Engineer: What surface of the target does this minibinder cover? The target is UDP-glycosyltransferase 87A2-like from fabids, possibly just one domain of it.

Target sequence: MNVTRLGNGVCHVVAMPYPGRGHVNPMINFCKILVSKTPNDILITFVVTEEWLGYIGADPKPDAIRFATIPNVVPSERQRAADFPSFYEAVMMKMEAPFERLLDLLEPPPTVIIGCVELRWPIALANRRTIPVKAFWTMSASFCSMLHHL

Starting binder, 67 residues: MPKYADVIFKIRYKGKTEYLSFIVLAENAEEFIKMKLAELKKLKGVEVLSIKVIDLDGVPLLDLEFN

This is the structural model for those sequences.
């Protein structure tokens, strides 16, 4: 169990995936599992870019999961294929500041941050703010597939 | 239905005890621990004290103590 109650209130989880289908979908599914195990004790703010919110659309989800957006500070998914290094650089250099500003606006305040292991800045940011943080790693199957084809 | 687990490393760094927490697929936990131990061994001043693996229901799956 990686979700703890802090005091007598709802645990507010802020989830920050690496922006990509191989990371967004697994983390949404993990969040659904968390809610199913603690349905009235958890609020999840799932943070995506404005572009990714559009891709997700209005698919059904538990009421305990809400989306929040940060501006499209990274290249589009179409541009990702054309210039992956620029996309990766933007993820590492441009997403932290808008994410931190979003954290300042969230109500209730976050009690834990969960970020993909590929993103190093959510861990450092959480530590600076004394917010508990967990890293999310589910790329084993996808990662192994890429290695077999290299 | 994927089964997730929390992998918790208790470490000592600069004289302080710290905890590193990772959410992984339970089936991949052993592979993840091997990889992460190798990474931590390369860091100066980091001593791994224990590793615990706990499923999402709070059931301990693994508890390793290193001194």
């Amino acid at each position: 169990m990686n979700v703890t109650r802090l005091g007598n209130g709802v645990c507010h989880v802020v989830a920050m995936p690496y922006p990509g289908r191989g990371h967004v979908n697994p983390m949404i599914n993990f969040c659904k599992i968390l809610v199913s195990k603690t349905p009235n004790d958890i609020l999840i703010t799932f943070v995506v870019t404005e572009e990714w919110l559009g891709y997700i659309g209005a698919d059904p989800k538990p009421d305990a999961i809400r989306f929040a957006t940060i501006p499209n500070v990274v290249p589009s998914e179409r541009q990702r294929a054309a210039d992956f290094p620029s996309f990766y650089e933007a993820v590492m250099m441009k997403m932290e500041a808008p994410f931190e500003r979003l954290l300042d606006l969230l109500e209730p305040p976050p009690t834990v941050i969960i970020g993909c292991v590929e993103l190093r800045w959510p861990i450092a940011l959480a530590n600076r703010r004394t917010i508990p943080v967990k890293a999310f790693w589910t790329m084993s199957a996808s990662f192994c597939s890429m290695l077999h084809h290299l | 239905m994927p089964k997730y687990a929390d992998v918790i490393f208790k470490i000592r760094y600069k004289g302080k005890t710290e905890y590193l927490s990772f959410i992984v697929l339970a089936e991949n936990a052993e592979e993840f621990i091997k990889m992460k131990l190798a990474e931590l061994k390369k860091l100066k001043g980091v001593e791994v004290l224990s590793i615990k693996v706990i499923d999402l229901d709070g059931v301990p799956l693994l508890d390793l103590e290193f001194n």

Analyst: It covers a target strand running through K134, A135, F136 and W137, and a nearby helix bearing F30, I33 and K37. The binder's second strand pairs with that target strand through backbone hydrogen bonds. All structures and binding effects here are computed predictions, not experimental results.

Engineer: How does a candidate with G58V, in a binder loop, compare with the start?

Analyst: It is expected to make no real difference. Neither glycine nor valine keeps up a contact with the target. The pose shifts, bringing binder L61 against target K134 and binder L62 against target C11, while binder L56 leaves target K37. The start remains the running best.

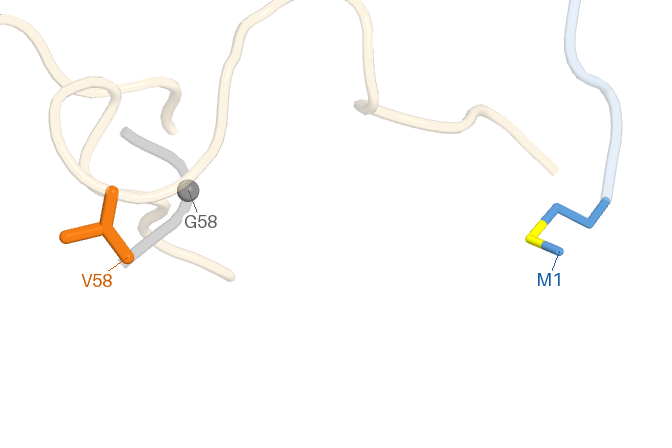
G58V is shown with target M1, with the old residue in gray, the new in orange and the target in blue. Only one of the repeated predictions is pictured each time, with dashes for its possible hydrogen bonds; the text goes by what most predictions agree on, which may be fewer bonds.

Engineer: What about I23E in the second strand, with F32L in the first helix and D55S in the third strand?

Analyst: That is predicted to destabilize the complex greatly. Binder I23 nestles among target F30, I114, K134 and F136, and its backbone bonds to A135 and W137. Binder F32 rests on target W137, while D55 only grazes target M1. The candidate has no reliable placement. A charge in the greasy site around I23 is a plausible cause, but the edits are not separated.

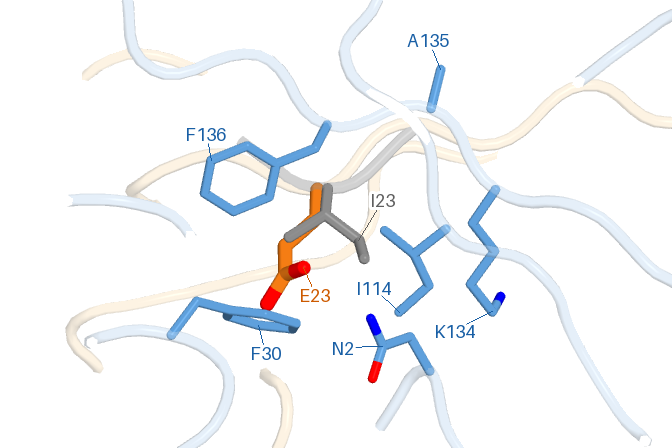
I23E is overlaid on the earlier pose, with target F30, I114, K134 and F136.

Engineer: And I23M alone?

Analyst: It is expected to hurt badly. Isoleucine's contacts give way to an uncertain pose. Methionine is also hydrophobic, so the site may depend on isoleucine's compact, branched shape, which also suits a strand.

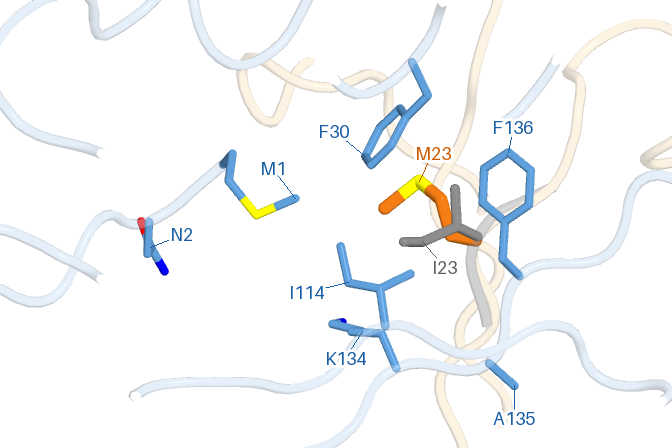
I23M is shown with target F30, I114, K134 and F136.

Engineer: How about I23Y, with E31N in the first helix and I54L in the third strand?

Analyst: This is predicted to destabilize the complex severely, leaving no dependable pose. Binder E31 and I54 have no lasting target contacts to lose, so suspicion falls on fitting a bulky ring into isoleucine's place, though the other edits could affect the fold.

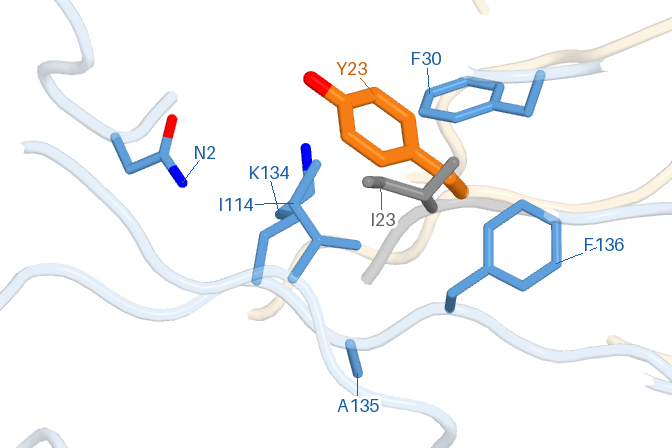
I23Y is shown with target F30, I114, K134 and F136.

Engineer: What does Y4S do in the binder's first strand?

Analyst: It is expected to hurt a great deal. The tyrosine lies against target F30, I33 and F136, and with serine the binder cannot be placed with confidence. Serine is probably too small and polar to cover that hydrophobic patch.

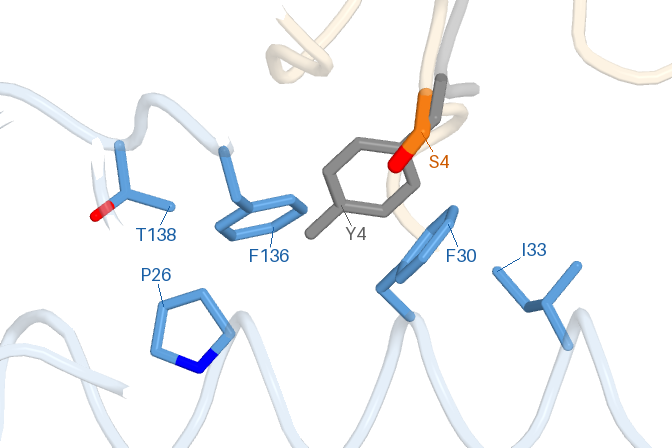
Y4S is shown with target P26, F30, I33 and F136.

Engineer: And Y4E?

Analyst: That is predicted to destabilize the complex too, though less severely. Glutamate offers a charge where tyrosine offers the patch a ring, and the pose is again uncertain. The contacts don't explain why it fares better than serine.

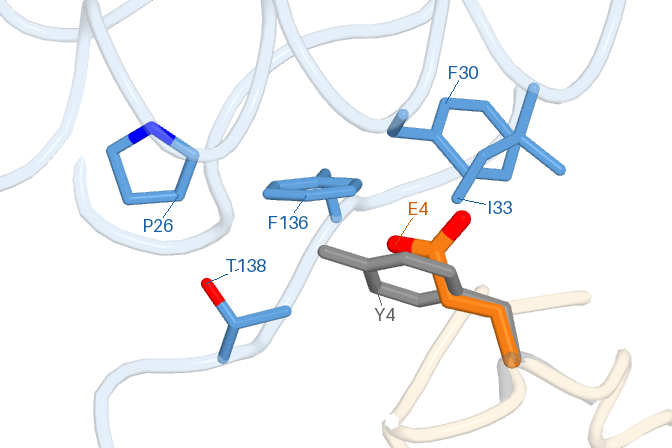
Y4E is overlaid on the earlier pose, with target F30, I33 and F136.

Engineer: What about K36L in the binder's first helix?

Analyst: It is predicted to stabilize the complex. Lysine makes no sustained target contact, whereas leucine brushes target L147. A nonpolar side chain may suit that hydrophobic loop better, although so light a touch is an incomplete explanation. This candidate becomes the running best.

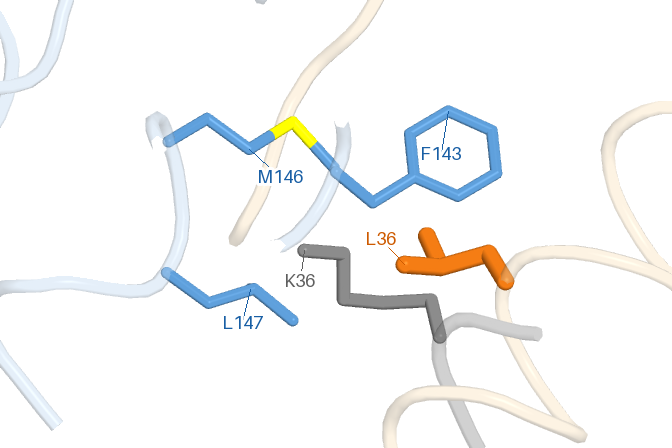
K36L is shown with target F143, M146 and L147.

Engineer: And N28Q, in the same helix?

Analyst: This edit is expected to help. Asparagine sits against target W137, and glutamine keeps that contact while also reaching target M139, presumably thanks to its extra methylene. N28Q joins K36L in the running best.

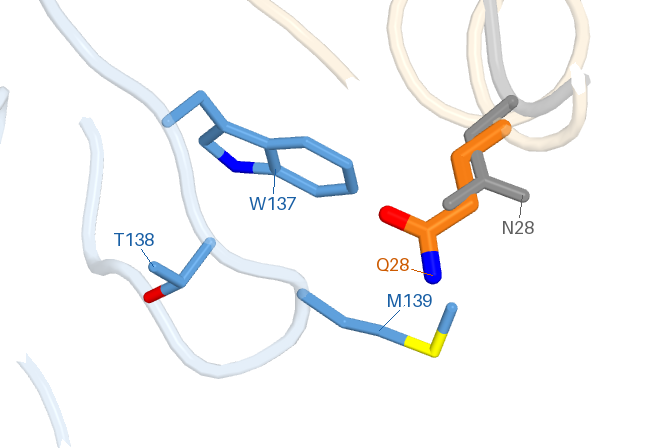
N28Q is shown with target W137, T138 and M139.

Engineer: How does Y4L fare on that background?

Analyst: It is predicted to destabilize the complex sharply. Without the tyrosine against target F30, I33 and F136, no trustworthy pose emerges. Taken with serine and glutamate, leucine suggests that the patch needs a broad aromatic ring, and that hydrophobicity alone falls short.

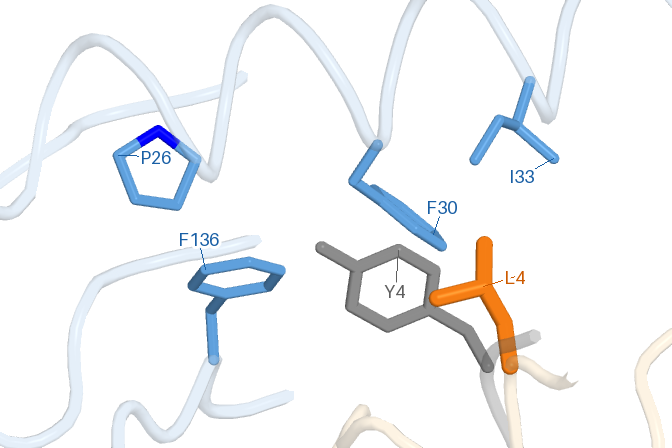
Y4L is overlaid on the earlier pose, with target F30, I33 and F136.

Engineer: What about S21D and F22Y in the second strand, with L40K in the first helix?

Analyst: Together they are predicted to stabilize the complex. At binder position 21, a hydrogen bond to target K134 becomes a salt bridge, and the backbone pairing with A135 holds. Binder F22 touches target A135 and M146, while tyrosine stays on A135 and hydrogen bonds to the M146 backbone, presumably through its hydroxyl. Binder L40 leans on target L147, which lysine only skims.

Elsewhere, binder L20, F32 and M35 gain target H149, M146 and S142 respectively, and binder E39 loses target F143. The new polar contacts may contribute, but no single edit can take the credit. All three enter the running best.

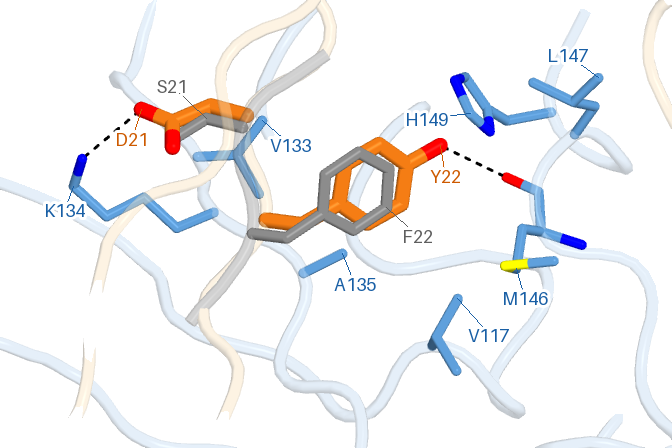
S21D and F22Y are shown with target K134, A135, M146 and H149.

Engineer: And Y22Q?

Analyst: It is expected to hurt severely. Tyrosine spans target A135 and the M146 backbone, but glutamine leaves the pose unresolved. Since phenylalanine and tyrosine both support a pose, the ring probably supplies something that hydrogen bonding alone cannot.

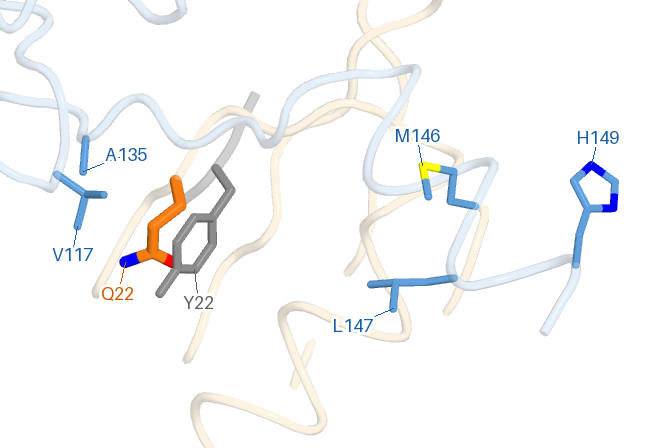
Y22Q is shown with target V117, A135, M146 and H149.

Engineer: How about E18K and D21V in the second strand, with D63E in the fourth?

Analyst: The combination is expected to help. Binder V21 gives up the salt bridge but still lies against target K134 and pairs with A135. Binder position 18 loses a faint touch on target L150, and position 63 has no persistent contact either way. Binder Y22 gains a hydrogen bond to target H149, and binder M35 reaches target M146.

Valine favors strands and may steady the pairing, though its effect is not isolated. The salt bridge at position 21 appears dispensable here. The running best takes all three edits.

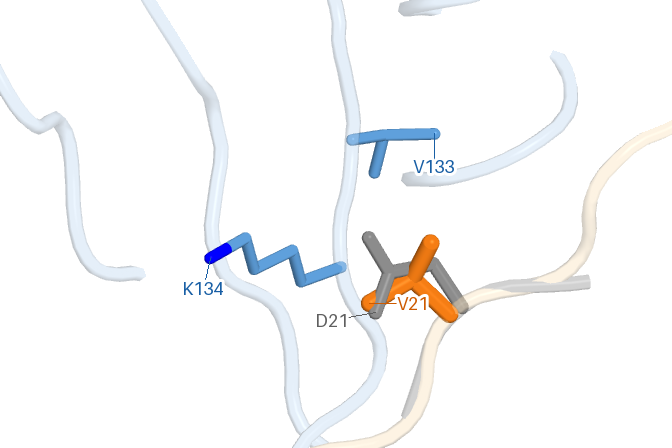
D21V is shown with target V133 and K134.

Engineer: What does F32W do in the first helix?

Analyst: It is predicted to destabilize the complex greatly. Phenylalanine touches target W137 and M146, while tryptophan keeps only W137. Target M146 now meets binder F9, I11 and L20, losing its packing and backbone hydrogen bond with binder Y22, and L20 leaves target H149. The larger ring seems to rearrange how the target loop sits, and the new contacts do not compensate.

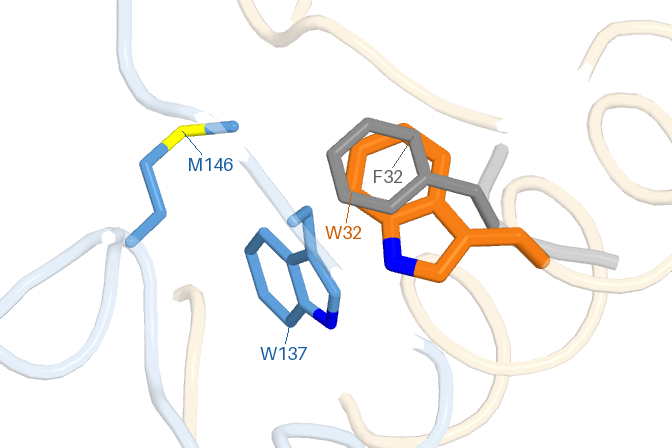
F32W is shown with target W137 and M146.

Engineer: And Q28D, L36K and K40L, all in that helix?

Analyst: They are expected to hurt. Binder D28 keeps target M139 but loses W137. Binder K36 loses leucine's contacts with target M146 and L147, and L40 lacks lysine's light touch on L147. Binder Y22 gains target V117, but binder I11 and L20 leave target L150 and H149 respectively, and binder Y13 also leaves L150. Undoing K36L plausibly loosens the hold on this loop, though the other edits may share the blame.

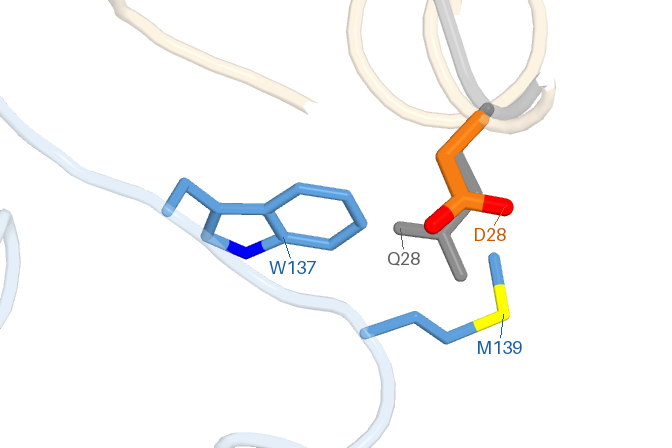
Q28D is shown with target W137 and M139.

Engineer: What if Q28H accompanies L36K and K40L instead?

Analyst: That candidate is predicted to destabilize the complex heavily relative to the running best. Histidine keeps glutamine's contacts with target W137 and M139, but the same losses along target M146, L147, H149 and L150 recur, as does the gain at V117. Only position 28 differs from the previous candidate, so histidine looks less suitable than aspartate on this background, for reasons the contacts don't reveal.

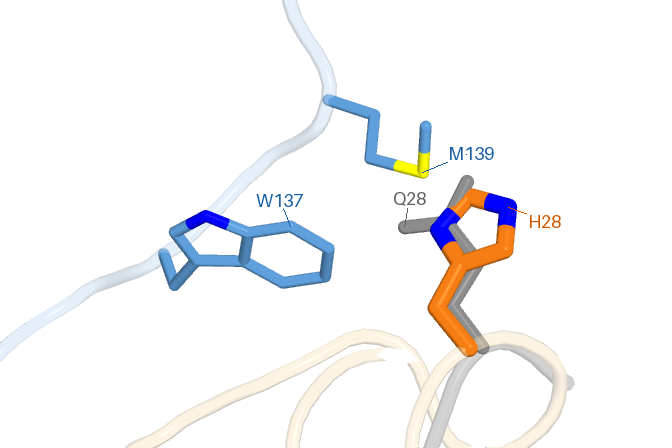
Q28H is shown with target W137 and M139.

Engineer: How about E31K, also in the first helix?

Analyst: It is predicted to leave stability about the same. Glutamate just grazes target M139 and lysine settles against it, but the closer contact brings no evident benefit. The running best keeps E31.

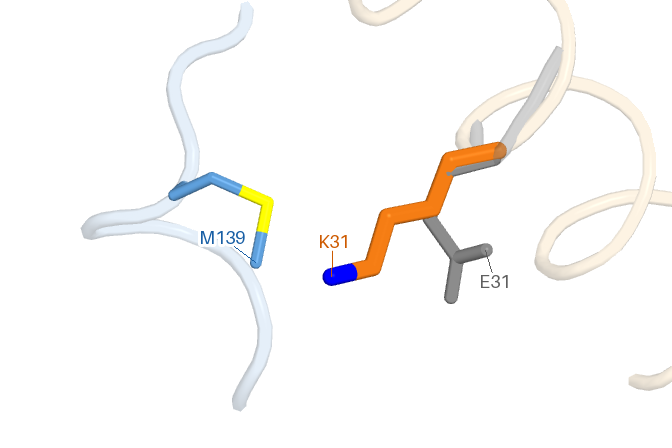
E31K is shown with target M139.

Engineer: Which design is best overall?

Analyst: The one carrying E18K, S21V, F22Y, N28Q, K36L, L40K and D63E. Together these are predicted to stabilize the complex greatly compared with the start, and the interface is modelled with confidence.

Final binder: MPKYADVIFKIRYKGKTKYLVYIVLAEQAEEFIKMLLAEKKKLKGVEVLSIKVIDLDGVPLLELEFN

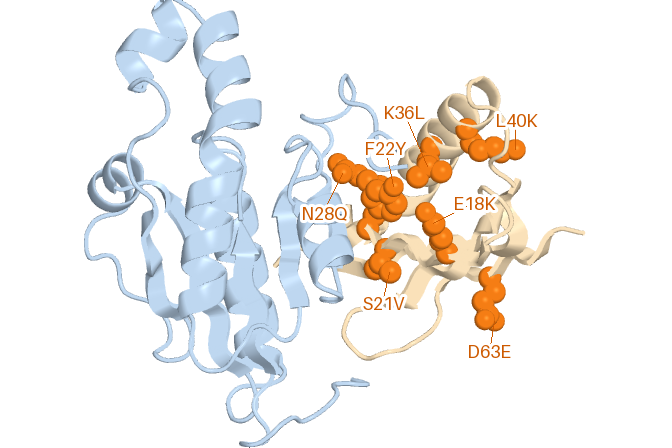
The final complex is shown with the target in pale blue, the binder in pale orange and the side chains that differ from the start as orange spheres.

Engineer: So what does this target want from a binder?

Analyst: The predictions favor a strand paired with target A135 and W137, with isoleucine at binder position 23 and tyrosine at 4 covering the patch around target F30 and F136. They favor an aromatic ring at 22, where tyrosine can also hydrogen bond to the target loop, and they accept valine at 21. Binder D6 and D57 retain salt bridges to target K134 and K37, though no edit tests them.

On the binder's helix, they favor glutamine at 28 against target W137 and M139, phenylalanine at 32 against W137 and M146, and leucine at 36 against M146 and L147. They argue against replacing binder Y4 or I23, even with the hydrophobic alternatives tried, and against removing the ring at 22, enlarging the one at 32, or giving up contacts along the target loop from M146 to L150.